Engineer: How does a small binder grip a surface where hydrophobic side chains lie among lysines and arginines? The target is a toxin from Bacteria candidate phyla, possibly just one domain of it.

The target sequence is MAFSIKFNEEKNQLLKATRRVSFEDVLEALKKKNLLADIAHPSQKHPRQQLYVVRIKDYAYAVPYITDTKKQEIFLKTIYPSRILTKIYLKGGNNEKNK

The starting 79-residue minibinder is QKLKISESDLDDSEKEVYDIIKGLSKESKEAFLDHWFDNGLGELSEPSDFGDISEESFEIIKKNADALESAVFLQKFQQ

Predicted structure:
């Protein structure tokens, strides 16, 4: 089942201007299997609130999103960088063993 | 999904923000986390929109945007 991904273009332009990141970067990360985690909402008050963790340019970003199952849509809310997620997934703890 | 983030993973700035958010009433914490979830870094409202957060605490959060992101993330998963 395929969900369409939507986002607010005005927010997208703000993210480009202030954080040098875009929702297009997120879409590319999802397509290229740079999805590091897809985290379910812990609160039953907001059961549709979810979080992608994606790799963009060797840094980890958290991407809050909501799922609308009636419309089969995923709406990306924003993008923010995460020091902790970068440390865990990309720098010292990302790969827990040698091969 | 398994995230292995605990309070011991937070640096000093992240712990300060985390403790501020954890200390809010349940209603204020949920309102703040939902606002942050919806809007992210750039559109902070005034502190009165979130109930019992003090103006001083709100300014600390605004100044530590990266710390807020880590603290909000951890708080959402502890709830």
């Amino acid at each position: 089942m395929a969900f369409s991904i939507k986002f607010n273009e005005e927010k997208n332009q703000l993210l480009k201007a202030t954080r040098r990141v875009s929702f297009e970067d997120v879409l590319e990360a999802l397509k290229k299997k740079n999805l590091l985690a897809d985290i379910a909402h812990p609160s039953q008050k907001h059961p549709r609130q979810q979080l992608y963790v994606v790799r963009i340019k060797d840094y980890a970003y958290a991407v809050p999103y909501i799922t609308d199952t009636k419309k089969q849509e995923i709406f990306l809310k924003t993008i923010y960088p995460s020091r902790i997620l970068t440390k865990i997934y990309l720098k010292g703890g990302n790969n827990e063993k040698n091969k | 999904q398994k995230l292995k983030i605990s309070e011991s993973d937070l640096d000093d700035s992240e712990k300060e923000v985390y403790d501020i958010i954890k200390g809010l009433s349940k209603e204020s914490k949920e309102a703040f986390l939902d606002h942050w979830f919806d809007n992210g870094l750039g559109e902070l409202s005034e502190p009165s929109d979130f109930g019992d957060i003090s103006e001083e605490s709100f300014e600390i959060i605004k100044k530590n945007a990266d710390a807020l992101e880590s603290a909000v993330f951890l708080q959402k998963f502890q709830q």

Analyst: It has to cover the nonpolar patches while accommodating the charges around them. All structures and binding effects here are computed, and no binder has been made or tested.

Engineer: Substitutions always refer to the binder. Take S13->K/W36->L/L41->A, in helix 1, helix 2 and a loop, where no old residue keeps a steady target contact. Tell me whether this mutant gains or loses affinity.

Analyst: It gains predicted affinity and becomes the best design so far. L36 only grazes the target's Y80, but the pose shifts, bringing binder F37 against target H41 and L51. The benefit may be indirect, and no single substitution can take the credit.

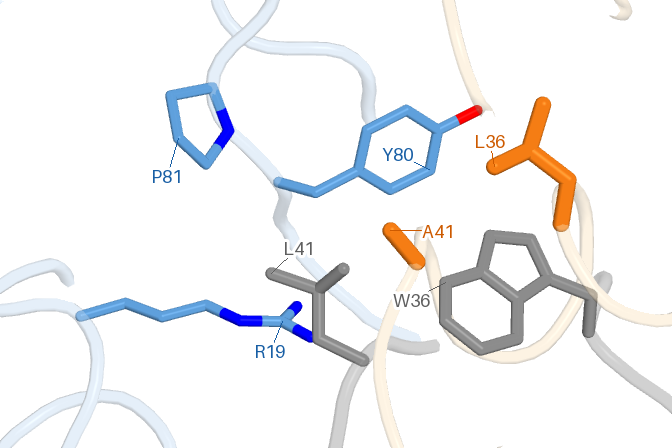
W36->L and L41->A near target R19, Y80 and P81, with old side chains gray, new ones orange and target residues blue. In every panel, a dashed line is a polar contact in that particular model; the text follows the consensus of the predictions, so the two can differ.

Engineer: Is L36->F/F37->L/D38->L, all in helix 2, predicted to strengthen or weaken binding? L36 grazes target Y80, F37 rests on target H41, P42 and L51, and D38 forms a salt bridge with target K77.

Analyst: Predicted to weaken it. F36 packs and hydrogen-bonds with target Y80, but L37 moves to target Q49 and P64, and L38 merely leans on the lysine. Losing the ring at 37 and the charge pair may outweigh the gain.

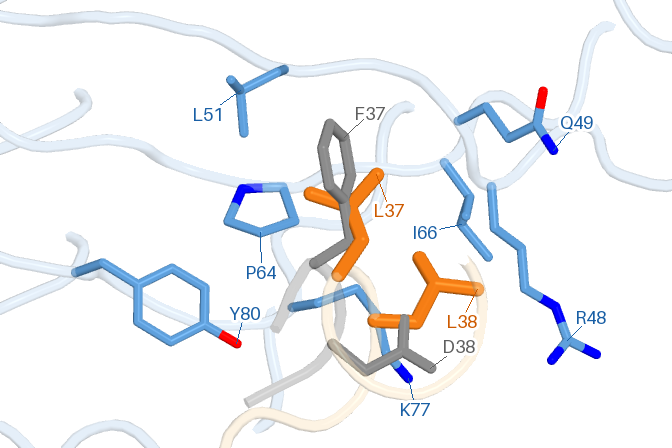
F37->L and D38->L with target Q49, L51, P64 and K77.

Engineer: L33 in helix 2 lies against target H41 and P42, and S70 in helix 4 against target I84. True or false: L33->K/S70->Q would outperform the best design so far.

Analyst: False, it is predicted to underperform badly. No reliable pose emerges, so the new contacts are unknown. Charge at a hydrophobic contact or crowding at 70 could be responsible.

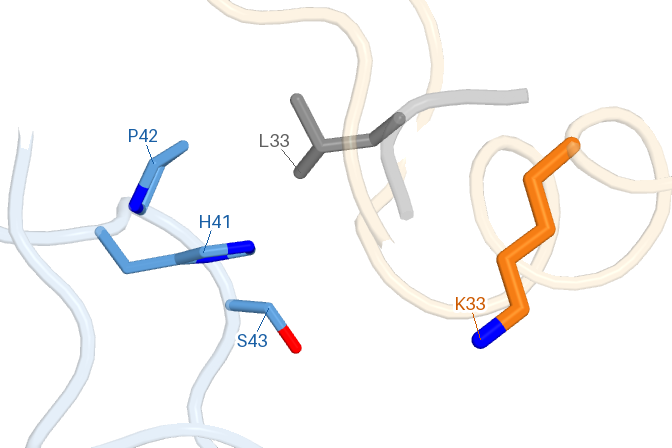
L33->K near target H41, P42 and S43, with the mutant laid onto the earlier pose.

Engineer: Does L10->F/F37->Y gain or lose affinity? Loop residue L10 brushes target I84, and F37 still sits on target H41, P42 and L51.

Analyst: It loses predicted affinity. The placement is again too uncertain to read. A hydroxyl at 37 might be costly to bury, but the larger residue at 10 could equally be at fault.

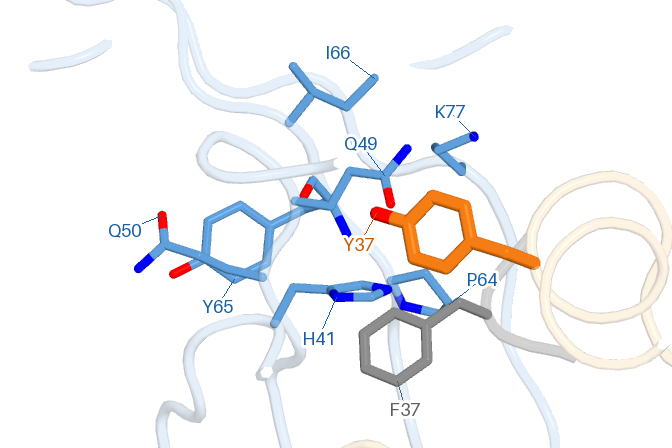
F37->Y with target H41, Q49, P64 and neighboring residues.

Engineer: F77 in helix 4 covers target I39 and P42. Would F77->I strengthen or weaken binding?

Analyst: It is predicted to weaken it. I77 holds no lasting contact, and binder D9 comes off target I84. The shorter, branched side chain probably cannot reach the patch that the ring covers.

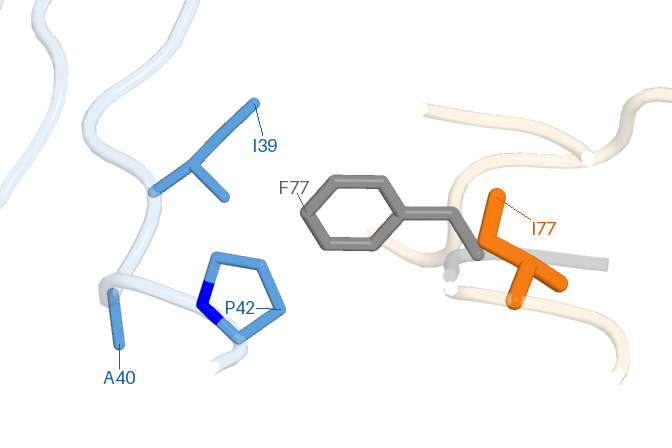
F77->I with target I39, A40 and P42.

Engineer: True or false: V17->I/D38->N/K76->F would beat the best design so far. V17 in helix 1 has no steady target partner, D38 pairs with target K77, and K76 in helix 4 skims target P42.

Analyst: True in the predictions, so all three carry forward. I17 stays off the target, N38 hydrogen-bonds to the lysine, and F76 settles on the proline. Aromatic rings suit proline, which may help, though the substitutions are not separated. Position 38 evidently can do without a charge.

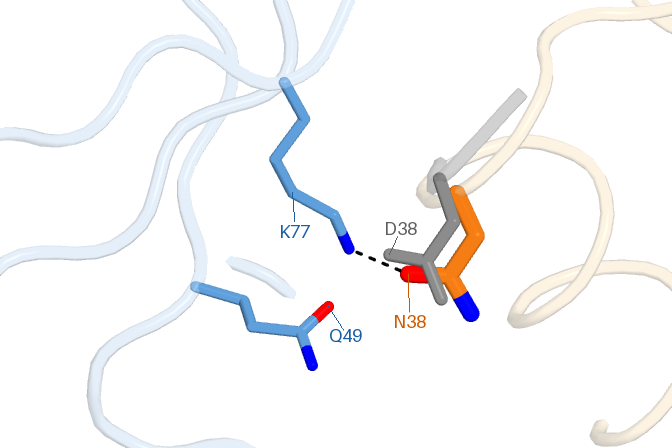
D38->N with target Q49 and K77.

Engineer: In the N-terminal loop, L3 packs against target I39 and K4 brushes target I88. Tell me whether L3->I/K4->R gains or loses affinity.

Analyst: Neither; predicted affinity is about the same, and the pair is not kept. Both new residues make the same contacts, as seems reasonable for substitutions that preserve hydrophobicity and charge.

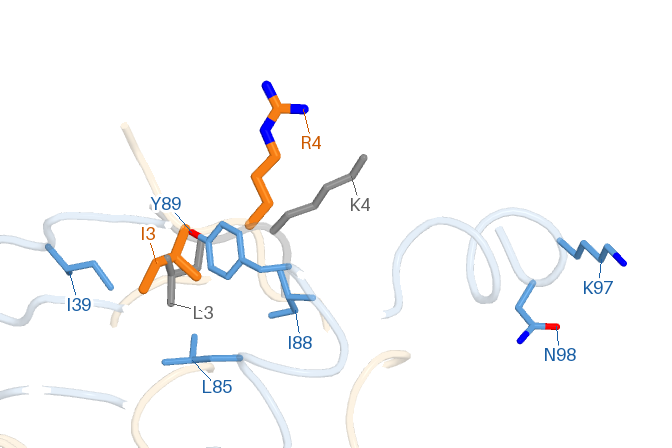
L3->I and K4->R with target I39, L85, I88 and Y89.

Engineer: In helix 4, F73 rests on target L85, and F77 on target I39 and P42. Is F73->L/F77->Y predicted to strengthen or weaken binding?

Analyst: Predicted to strengthen it, making this the best design so far. Both positions keep their partners. Binder D9 regains target I84, while binder F37 trades target Q50 and L51 for P64 and Y65. The pair may let the binder seat more comfortably.

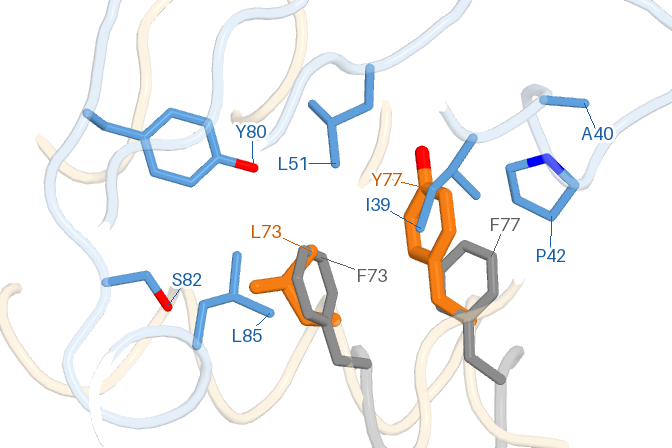
F73->L and F77->Y with target I39, P42, L51 and L85.

Engineer: Loop residue D11 forms a salt bridge with target R83, L36 packs against target Y80, and loop residue G40 skims target R19, T78 and Y80. True or false: D11->E/L36->I/G40->D would do better.

Analyst: False, it is expected to bind less well. E11 keeps the bridge and D40 adds one to target K11, but I36 only grazes the target, and binder F37 leaves target Y65, I66 and K77. The new charge pair may not repay the altered packing.

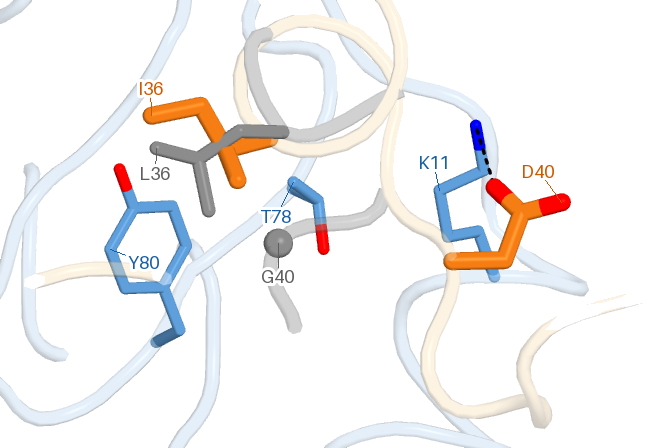
G40->D and L36->I near target K11, T78 and Y80, with the old binder laid onto the new pose.

Engineer: E30 in helix 2 only just reaches target K45. Does E30->I gain or lose affinity?

Analyst: It loses predicted affinity. I30 finds no steady partner, and binder E69 loses its hydrogen bond to the backbone of target R83. Even a loosely placed acid may suit that lysine better than an exposed hydrophobic group.

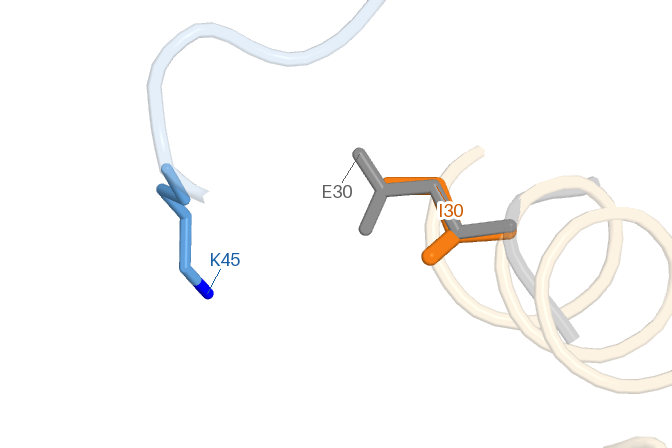
E30->I with target K45.

Engineer: Would E30->Q/G40->D/Y77->W strengthen or weaken binding? E30 is near target K45, G40 skims target R19, T78 and Y80, and Y77 covers target I39 and P42.

Analyst: It is predicted to weaken it greatly. Yet Q30 hydrogen-bonds to target H41 and Q49, D40 pairs with target K11 and R19, and W77 spreads onto target H41 and L51 and bonds to the A40 backbone. These contacts do not explain the loss. Both mutants with D40 fare worse, so glycine's flexibility might matter.

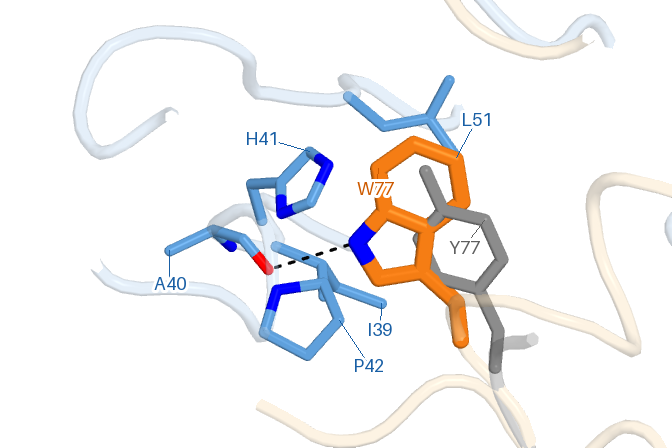
Y77->W with target I39, A40, H41, P42 and L51.

Engineer: L10 lightly touches target R83 and I84. True or false: L10->K would outperform the best design so far.

Analyst: False, it falls far behind in the predictions. K10 holds no steady contact, binder I5 and D9 both leave target I84, and D9 loses its bond to the target's R83 backbone. The leucine probably steadies this loop, and a lysine may also be repelled by the arginine.

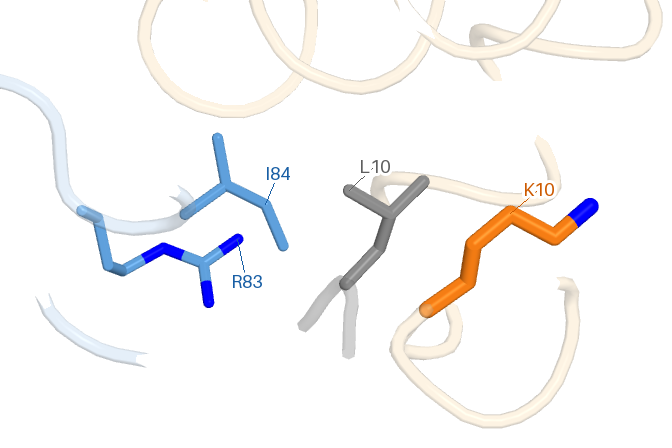
L10->K with target R83 and I84.

Engineer: Q1 brushes target I39, L3 nestles against target I39, L85 and Y89, and L73 rests on target L85. Tell me whether Q1->E/L3->A/L73->F gains or loses affinity.

Analyst: It loses a great deal of predicted affinity. E1 and A3 make only glancing contacts, and F73 grazes target L51 and Y80 instead of packing against L85. Uncovering that hydrophobic patch is a likely cost, though the blame cannot be divided.

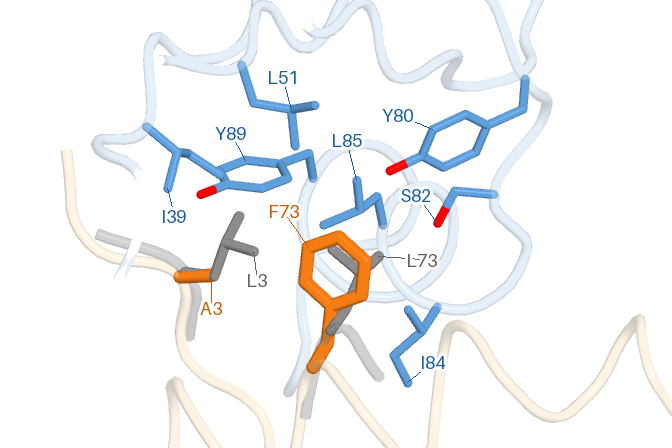
L73->F and L3->A with target I39, L51, Y80, L85 and Y89.

Engineer: E69 in helix 4 lies against target Y80 and S82 and hydrogen-bonds to the target's R83 backbone. Is E69->S predicted to strengthen or weaken binding?

Analyst: Predicted to strengthen it, and S69 carries forward. It retains only target Y80, but binder D11 and E14 now pack against target R83, and binder F37 shifts onto target P42. A small side chain may give its neighbors room to settle and avoid partly burying a charge.

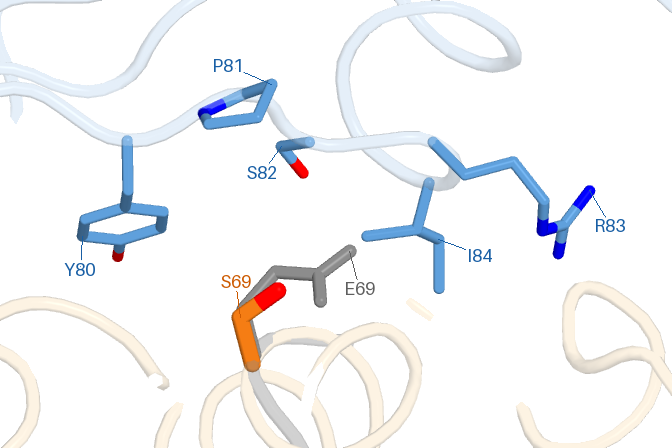
E69->S with target Y80, P81, S82, R83 and I84.

Engineer: Q1 skims target D38 and I39. True or false: Q1->N would come out ahead.

Analyst: False, the two roughly tie in predicted binding, and Q1 stays. N1 has no lasting contact, which suggests that this terminal touch contributes little.

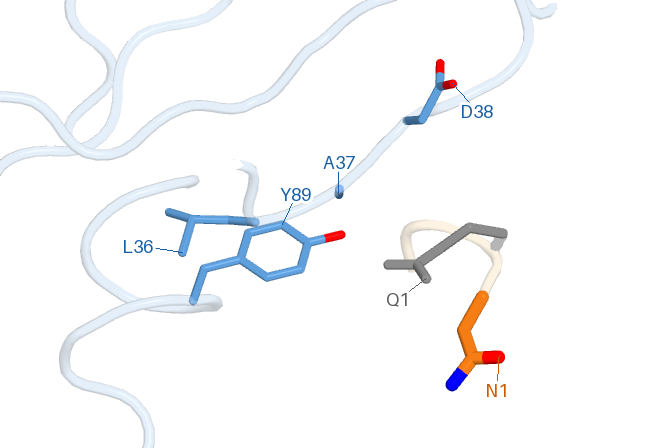
Q1->N near target L36, A37, D38 and Y89.

Engineer: Y77 now hydrogen-bonds to the backbone of target A40 as well as covering I39 and P42. Does Y77->F gain or lose affinity?

Analyst: It loses predicted affinity. F77 keeps the packing but cannot make the bond, and binder F37 slips off target P42 and L51. Only the hydroxyl differs, so it probably helps anchor the pose. Tryptophan reaches the same backbone in a mutant that fares badly, so that bond alone is no guarantee.

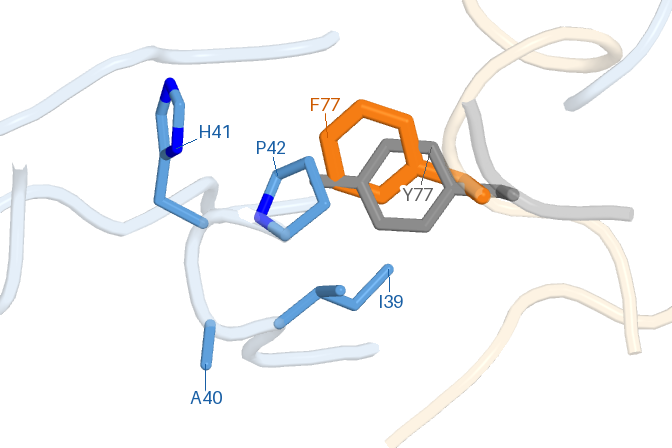
Y77->F with target I39, A40, H41 and P42.

Engineer: D12 in helix 1 has no steady target contact, and S70 sits against target I84. Would D12->S/S70->D strengthen or weaken binding?

Analyst: It is predicted to weaken it. S12 stays clear, and D70 adds hydrogen bonds to target S82 and the R83 and I84 backbone, while binder D9 loses its backbone bond with target K87. Stripping water from the carboxylate may cost more than its bonds return, although position 12 could contribute.

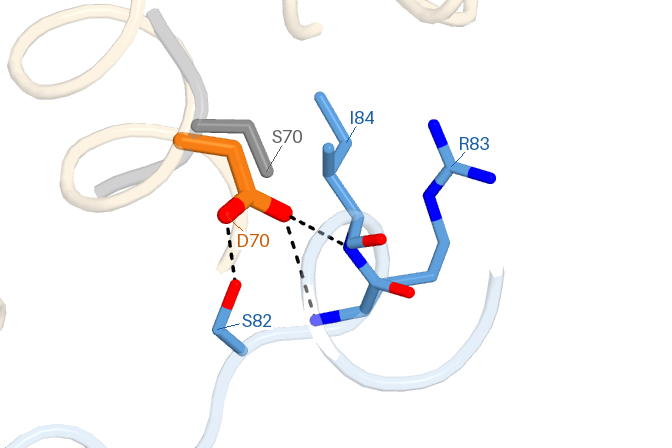
S70->D with target S82, R83 and I84.

Engineer: True or false: E30->T/L33->M/L36->E would outperform the best design so far. E30 is by target K45, L33 on target H41 and P42, and L36 on target Y80.

Analyst: False, it is predicted to underperform. T30 grazes target H46, M33 turns to target Q49, and E36 only brushes Y80 and nearby target residues. Binder F37 also leaves target H41 and P42, so lost hydrophobic cover is a plausible cause.

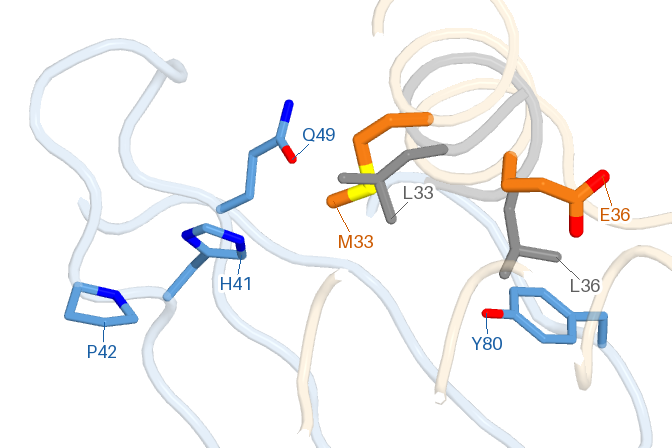
L33->M and L36->E with target H41, P42, Q49 and Y80.

Engineer: E27 in helix 2, P47 in a loop and L68 in helix 4 all lack steady target contacts. Tell me whether E27->K/P47->F/L68->Y gains or loses affinity.

Analyst: It loses predicted affinity. None of the new residues engages the target, and the contacts offer no explanation. A change in the binder's own fold or charge is possible.

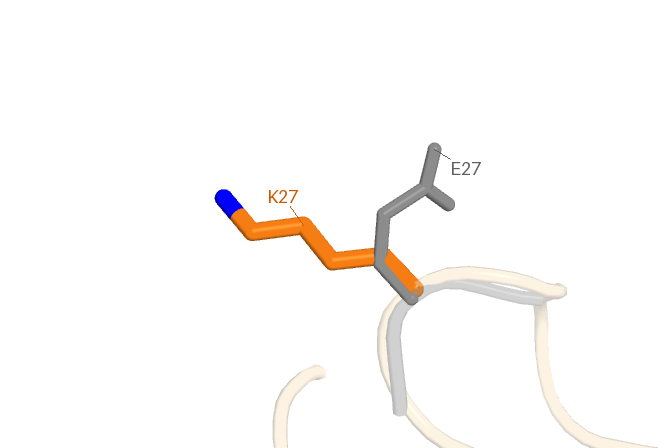
E27->K, with no target residue close enough to be drawn.

Engineer: Which design is best overall?

Analyst: The one carrying S13->K/V17->I/W36->L/D38->N/L41->A/E69->S/F73->L/K76->F/F77->Y. It is predicted to bind far better than the start, with a confidently modelled interface.

Its sequence is QKLKISESDLDDKEKEIYDIIKGLSKESKEAFLDHLFNNGAGELSEPSDFGDISEESFEIIKKNADALSSAVLLQFYQQ

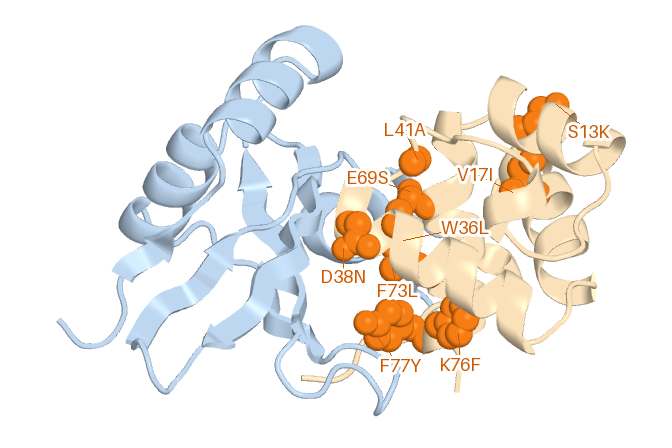
The whole final complex, with the target pale blue, the binder pale orange and side chains that differ from the start as orange spheres.

Engineer: What does this target want from a binder?

Analyst: The predictions favor hydrophobic cover on two patches. Around target I39, H41, P42 and L51, the binder uses leucine at 33, phenylalanine at 37 and 76, and tyrosine at 77, whose hydroxyl reaches the target's A40 backbone. Along target Y80, I84, L85, I88 and Y89, it uses aliphatic residues at 3, 5, 36 and 73, apparently supported by L10, with small serines at 69 and 70.

At the rim, the favored design pairs binder D9 with target K87, D11 and E14 with target R83, and E43 with target K11, while neutral N38 serves target K77. The predictions argue against lysine at 10, isoleucine at 30 or 77, and glutamate at 69. Less certainly, because they come with other substitutions, they disfavor charges at 33, 36, 40 and 70 and alanine at 3. Extra salt bridges or hydrogen bonds do not by themselves improve predicted binding.